# Design review: a minibinder for archaeal translation initiation factor 5A

This site on archaeal translation initiation factor 5A is made mostly of β-strands, with nonpolar side chains lying among glutamines and acidic residues. The chemical problem is to cover the greasy groups without stripping water from their polar neighbors and leaving them unpaired.

Target sequence: MSKKVVEVKSLKVGKYVIIDDEPSKIMNISTSSPGKHGSAKARIEAIGIFDNQKRSIVKPVDAKIEIPIIDKRTAQVLAIMGDDVQLMDLETYETFETPIPEDLKDKIAEGSEVEYITTMGKNKLMRVK

Starting binder: MSEEEIIREVELVASGRKRLLVIKVPHSEAEKLAKEIRRRFPNVNVKQFEMKDFTVLVVLKKQ

Predicted starting complex, target first:
Amino acid sequence: MSKKVVEVKSLKVGKYVIIDDEPSKIMNISTSSPGKHGSAKARIEAIGIFDNQKRSIVKPVDAKIEIPIIDKRTAQVLAIMGDDVQLMDLETYETFETPIPEDLKDKIAEGSEVEYITTMGKNKLMRVK
Amino acid sequence: MSEEEIIREVELVASGRKRLLVIKVPHSEAEKLAKEIRRRFPNVNVKQFEMKDFTVLVVLKKQ
Repeated sequence: MSKKVVEVKSLKVGKYVIIDDEPSKIMNISTSSPGKHGSAKARIEAIGIFDNQKRSIVKPVDAKIEIPIIDKRTAQVLAIMGDDVQLMDLETYETFETPIPEDLKDKIAEGSEVEYITTMGKNKLMRVK
Repeated sequence: MSEEEIIREVELVASGRKRLLVIKVPHSEAEKLAKEIRRRFPNVNVKQFEMKDFTVLVVLKKQ
């Protein structure tokens, strides 16, 4: 199970949503007042976790929308290889390579403990602990 | 993995056919194996990371 369904009105900035089959971090939610004949609508603006693409969607606040199931995990940096890093998950000891986000390049070092997320079959390095 | 298998994998790293090797070994074997790898392949670096139940050796070609 990699996703679940929630009501749009439950979404918050900083949480995640699936738009066009891509897990995305919510950057902004703006709600319009209903007209005489409509319900309130939410415009959700998000950035794809893995592709960094901007996406938006408009849905009634009572509508349903999919959110990704996200597993937060800890890893150790085994090697830094240019713009990529070799990590080992500290619970499963599985090793994998992932790009270093630009905002972490000055913080990451061999031996660092890092937090990453895994969702929908992909991994994303999130922060240095 | 046997020592012979590890040495074959290190040869791939040393020759540039493999970018890195990550192996998990008992704590008691880690330093001996790391020294043997460095001795046989002076063009590789061997890094060690101690975990709770084993040591990880990471082998990379120098520079």

All structures and binding outcomes here are model predictions, so experiments might disagree.

The 63-residue binder meets the target with three strands and a loop. Its Val22, Phe49, Val56 and Val58 surround target Leu78, while its Lys24, Met51 and Phe54 touch target Tyr93. Every residue numbered 76 or higher belongs to the target. Each trial mutates the baseline, meaning the best design so far.

## Trial 1: R19K

With R19K in place, the binder is predicted to roughly match the baseline. Arg19, in the binder's loop, rests on target Met81 and forms a salt bridge with Glu97. Lysine keeps the charge and the bridge but loses Met81, and binder Val56 leaves Leu78. The mutation is not kept.

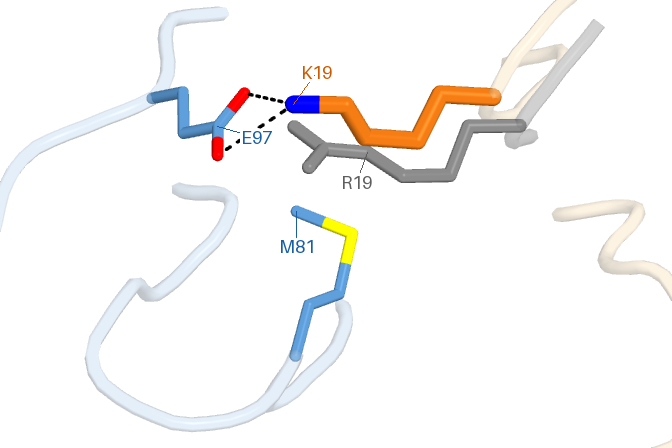
R19K beside target Met81 and Glu97, with the old side chain gray, the new one orange and target residues blue. Each close-up shows one of several predicted models, with close polar atoms joined by dashes; the discussion ignores those that don't recur across predictions.

## Trial 2: K47I/F49L/F54Y/L60H

If K47I/F49L/F54Y/L60H goes ahead, the baseline is expected to remain the better binder. The variant docks differently. Position 47 trades its salt bridge with target Glu110 for packing against Tyr93, and position 49 moves from Leu78 to Met88. Tyr54 leaves Tyr93 to hydrogen-bond with Gln86, while position 60 grazes Tyr93 instead of Ala79. The lost charge pair may contribute, but no mutation is isolated and none is kept.

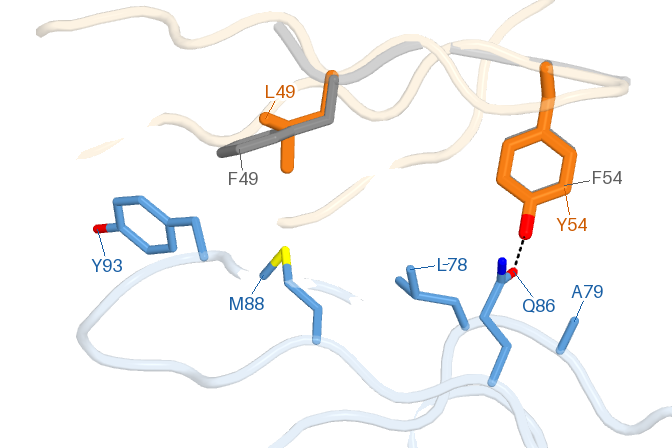
F49L and F54Y near target Leu78, Gln86, Met88 and Tyr93, with the old binder laid onto the new pose.

## Trial 3: N43A/N45R/F49H/V56A

Modelling places N43A/N45R/F49H/V56A about level with the baseline. His49 still covers target Leu78, hydrogen-bonds to its backbone and touches Glu110. The small Ala56 gives up Leu78 and only brushes Met88, while positions 43 and 45 make no lasting contact before or after. Elsewhere, binder Arg19 gains a salt bridge to Asp84, Val22 reaches Thr95 and Met51 reaches Gln76. Gains and losses may cancel, and the baseline stands.

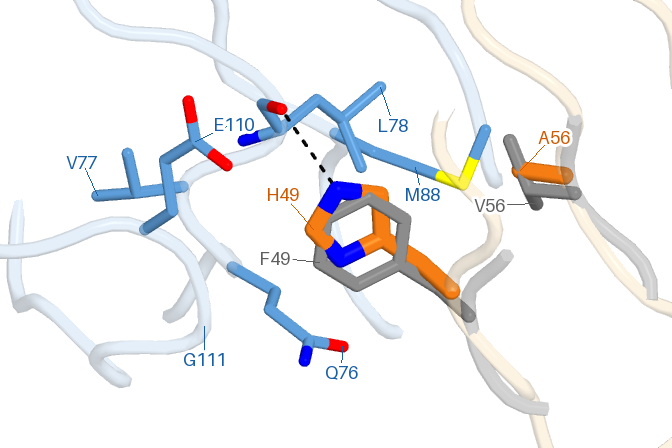
F49H and V56A with target Leu78, Met88 and Glu110.

## Trial 4: L20A/E50K/F54Y/L60I

For L20A/E50K/F54Y/L60I, predicted binding is far weaker than the baseline's. No reliable pose emerges, so only the old contacts offer clues. Alanine shortens a loop residue that lies against target Met81 and Gln86, and Tyr54 adds a hydroxyl to the ring that meets Tyr93. Glu50 has no stable target partner, and Leu60 only grazes Ala79. The cause is unresolved, and the set is dropped.

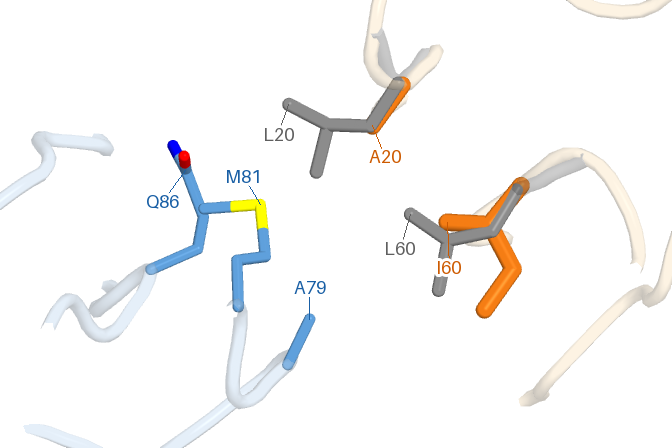
L20A and L60I laid onto the earlier pose, near target Ala79, Met81 and Gln86.

## Trial 5: F49Y/L60F

The computed interaction with the target suffers badly under F49Y/L60F. Tyrosine adds a hydroxyl to the ring covering target Leu78, and Phe60 adds bulk on the third strand near Ala79. Either could crowd the interface, but the variant's placement is too uncertain to tell. Neither is retained.

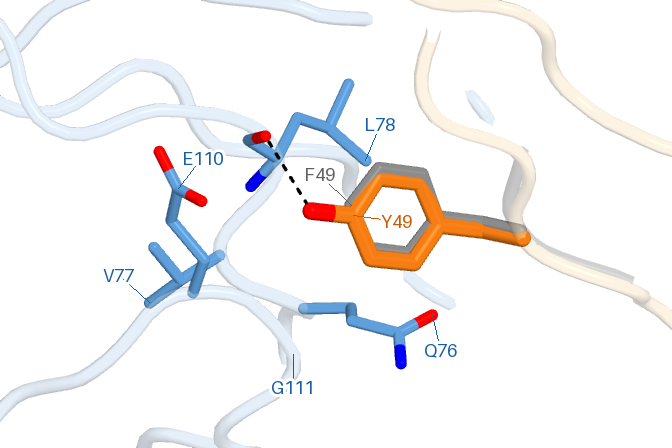
F49Y with target Gln76, Leu78 and Glu110.

## Trial 6: F49R/M51L

In predicted binding, F49R/M51L makes the binder far inferior to the baseline. Both positions lie on the second strand, where Phe49 covers target Leu78 and Met51 spans Met88 and Tyr93. A charge against leucine is plausibly costly, and branching at position 51 may fit poorly, though there is no dependable pose to check. The baseline is unchanged.

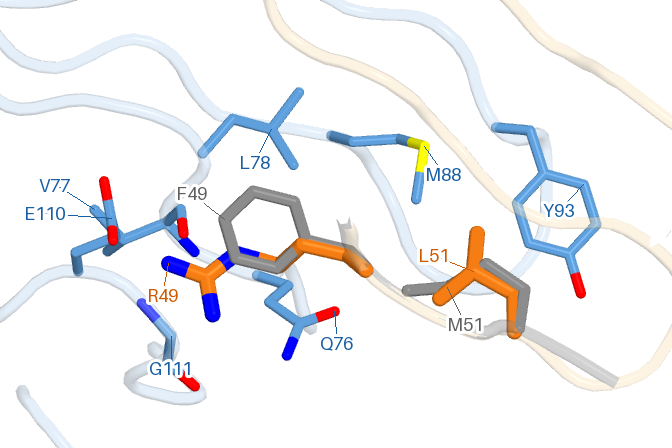
F49R and M51L laid onto the earlier pose, near target Leu78, Met88 and Tyr93.

## Trial 7: K47R/F49S

With K47R/F49S in place, the binder is predicted to fall far short of the baseline. Arginine preserves the charge that pairs with target Glu110, whereas serine removes the ring over Leu78. Lost nonpolar cover seems the likelier cause, but the mutations come together and the docking is unsettled. Both are discarded.

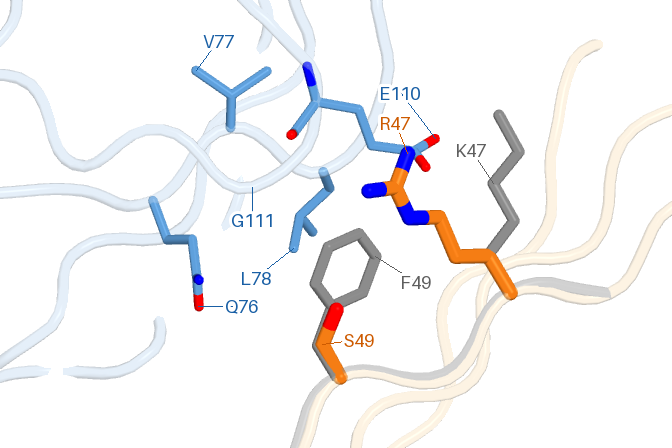
K47R and F49S laid onto the earlier pose, near target Leu78 and Glu110.

## Trial 8: F49L

If F49L is made alone, the baseline is expected to bind better. The variant cannot be placed with confidence. Since leucine is also nonpolar, the result suggests that shape matters against target Leu78 as well as greasiness. Phe49 stays.

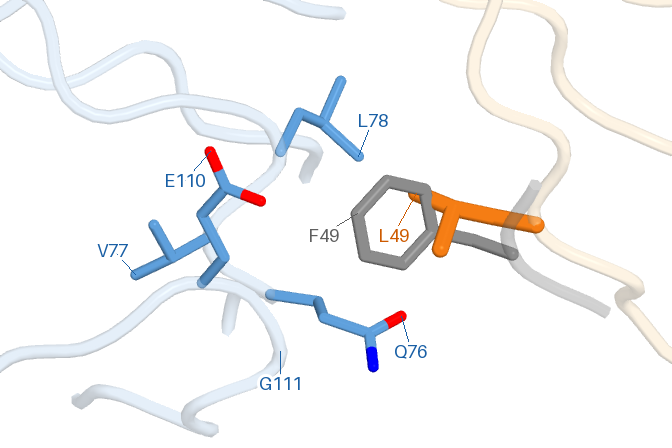
F49L with target Gln76, Leu78 and Glu110.

## Trial 9: F49M/V56I

Modelling puts F49M/V56I far below the baseline. A flexible chain replaces the ring on target Leu78, and isoleucine enlarges the third-strand residue touching Leu78 and Met88. Together they may disturb the fit, although no trustworthy pose shows how. Neither carries forward.

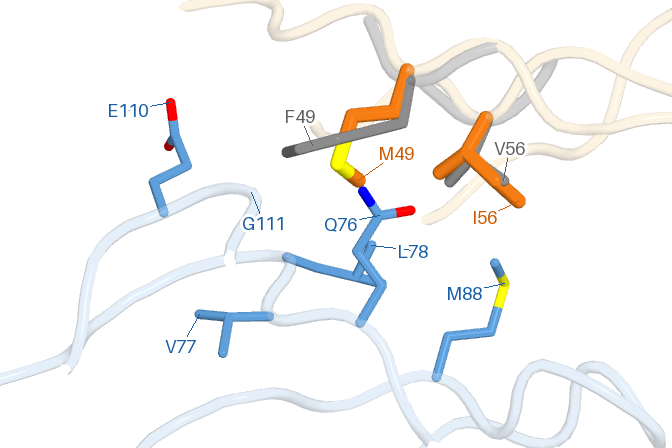
F49M and V56I laid onto the earlier pose, near target Leu78 and Met88.

## Trial 10: L20V

For L20V, predicted binding is stronger than the baseline's. The shorter loop residue keeps target Met81 and releases Gln86. Its neighbor Arg19 gains a hydrogen bond to the Met81 backbone and a salt bridge to Asp84, while binder Val22 gains Thr95 and Val56 loses Leu78. Valine may let the loop settle where arginine can use more of its polar groups. This variant becomes the baseline.

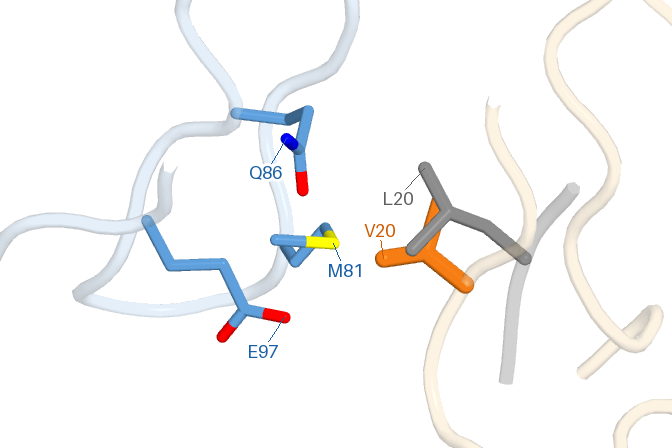
L20V with target Met81, Gln86 and Glu97.

## Trial 11: R19L/F54L

The modelled interaction suffers greatly with R19L/F54L. Leucine cannot reproduce Arg19's salt bridges to target Asp84 and Glu97 or its hydrogen bond to Met81, and it finds no lasting contact. Leu54 still meets Tyr93, which points toward the arginine as the main loss without proving it. Binder Lys24 and Leu60 also lose their packing against Tyr93 and Met81, respectively. The pair is dropped.

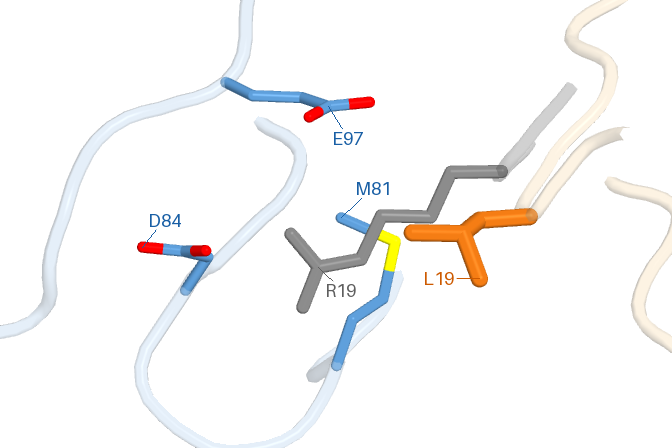
R19L with target Met81, Asp84 and Glu97.

## Trial 12: V22N/K24F/F49V/L60N

As a binder, V22N/K24F/F49V/L60N is predicted to be inferior to the baseline. On the first strand, Asn22 exchanges packing against target Gln86 and Thr95 for a hydrogen bond to Gln86, and Phe24 leaves Tyr93 for Met88. Val49 keeps Leu78 but loses Glu110, and Asn60 leaves Met81 and only skims Ala79. Binder Val20 gains Gln86, but thinner nonpolar packing elsewhere may outweigh this. The baseline holds.

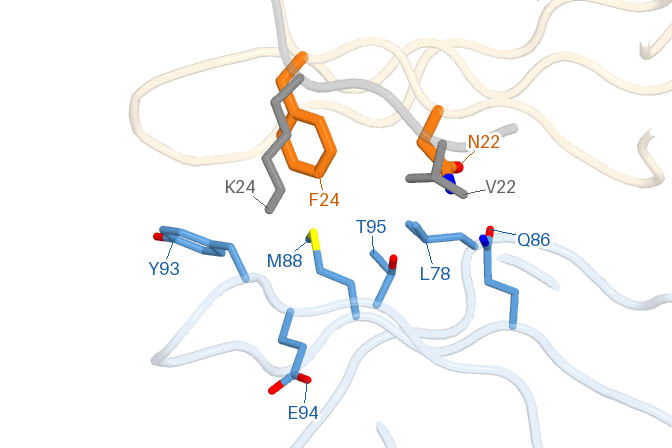
V22N and K24F with target Gln86, Met88, Tyr93 and Thr95.

## Trial 13: F49I

With F49I in place, predicted binding is about equal to the baseline's. Isoleucine still covers target Leu78, although both it and binder Lys47 lose packing against Glu110. A ring therefore seems dispensable in this design. Leucine was tried on the earlier baseline, so the two isomers are not directly comparable. Phe49 is retained.

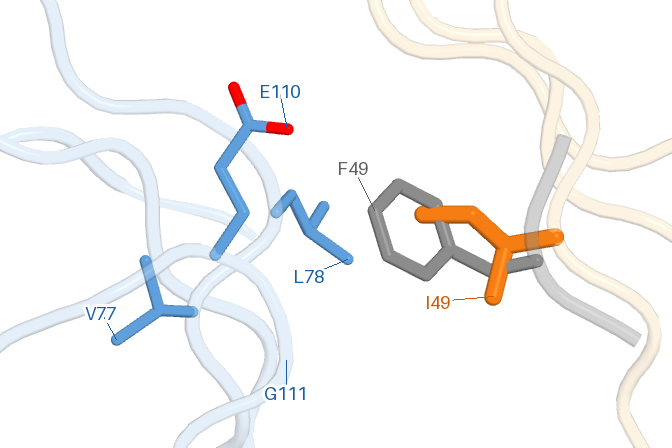
F49I with target Val77, Leu78 and Glu110.

## Trial 14: N45R/K47S

If N45R/K47S goes ahead, the baseline is expected to be outperformed. The salt bridge to target Glu110 passes along the second strand from Lys47 to Arg45, a position previously out of contact. Ser47 only brushes Glu110, and binder Leu60 gains packing against Ala79. Arg45 finds no partner in trial 3, where Lys47 remains, so serine may clear its way. Both mutations enter the baseline.

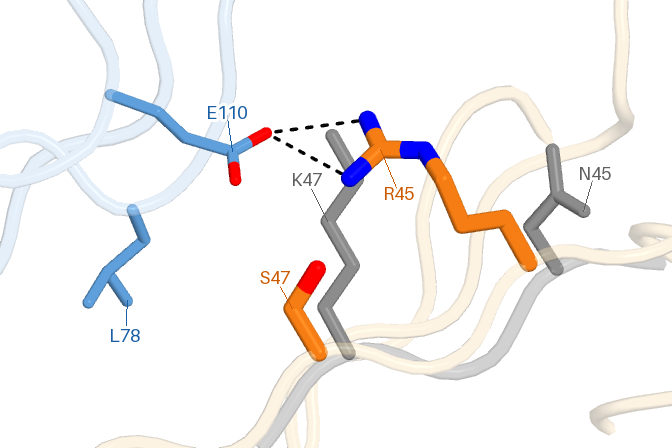
N45R and K47S with target Leu78 and Glu110.

## Trial 15: V10T/S15E/K24P/M51Y

Modelling ranks V10T/S15E/K24P/M51Y above the baseline. Tyr51 preserves methionine's packing against target Met88 and Tyr93 and adds a hydrogen bond to Gln76, which binder Phe49 now touches too. Pro24 gives up lysine's packing and backbone hydrogen bond at Tyr93, and Leu60 loses Met81. Helix positions 10 and 15 remain out of steady contact. Tyr51 is a plausible source of the gain, but it is not tested alone. All four mutations carry forward.

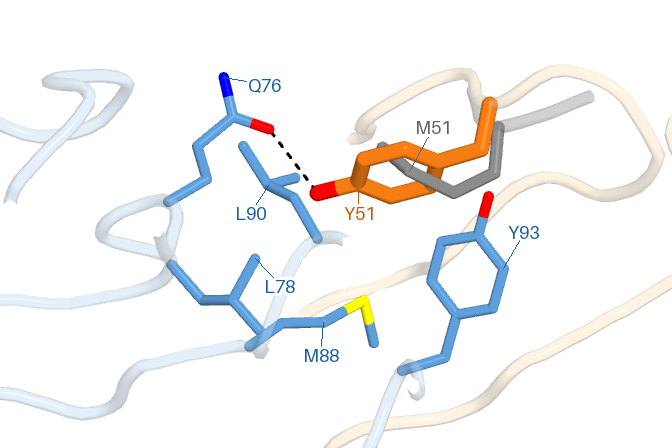
M51Y with target Gln76, Met88 and Tyr93.

## Trial 16: F49H/Y51F

For F49H/Y51F, computed binding is weaker than the baseline's. Phe51 lies against target Gln76, Leu78, Met88 and Leu90, but it leaves Tyr93 and lacks the hydroxyl for bonding to Gln76. His49 keeps Leu78 and hydrogen-bonds to its backbone while losing Gln76, and binder Leu60 regains Met81. The new contacts apparently do not repay those lost. Neither mutation is kept.

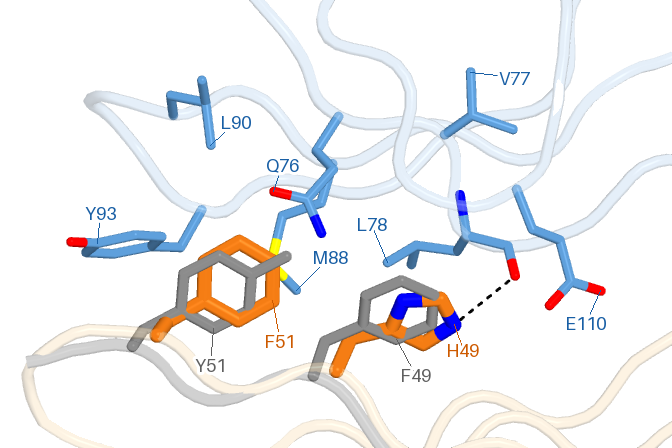
F49H and Y51F with target Gln76, Leu78, Met88, Leu90 and Tyr93.

## The resulting design

The best design comes from trial 15 and carries V10T/S15E/L20V/K24P/N45R/K47S/M51Y. It is predicted to bind far better than the start, through a confidently modelled interface.

Final sequence: MSEEEIIRETELVAEGRKRVLVIPVPHSEAEKLAKEIRRRFPNVRVSQFEYKDFTVLVVLKKQ

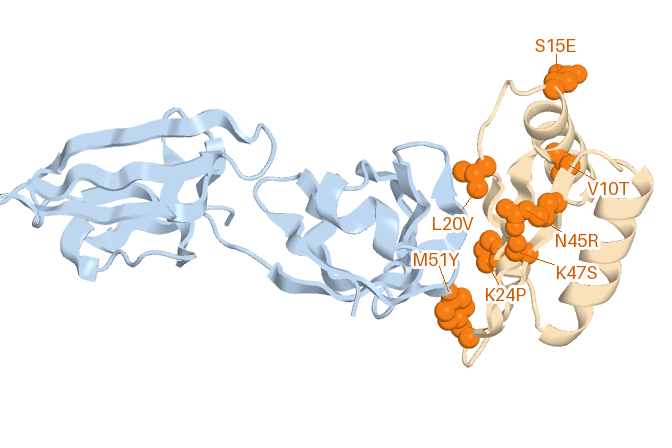
The final complex, with the target pale blue, the binder pale orange and side chains that differ from the start as orange spheres.

## What this target wants

The predictions favor a nonpolar center. Binder Val22, Phe49 and Val58 cover target Leu78, while Val56 meets Met88, Phe54 meets Tyr93 and Leu60 meets Ala79. Phenylalanine is the best-supported choice at position 49, although isoleucine holds level, as does histidine in one combination. At position 51, tyrosine offers both packing and a hydrogen bond to target Gln76.

Around that center, the predictions favor arginines facing the target's acids. Binder Arg19 pairs with Asp84 and Glu97, with a compact valine beside it at position 20. Binder Arg45 pairs with Glu110, with a small serine at position 47.

They argue against leucine at position 49. Less certainly, because these changes come in combinations, they also disfavor arginine, serine, tyrosine, methionine or valine there, a nonpolar residue at position 19, and leaving target Glu110 without a positive partner.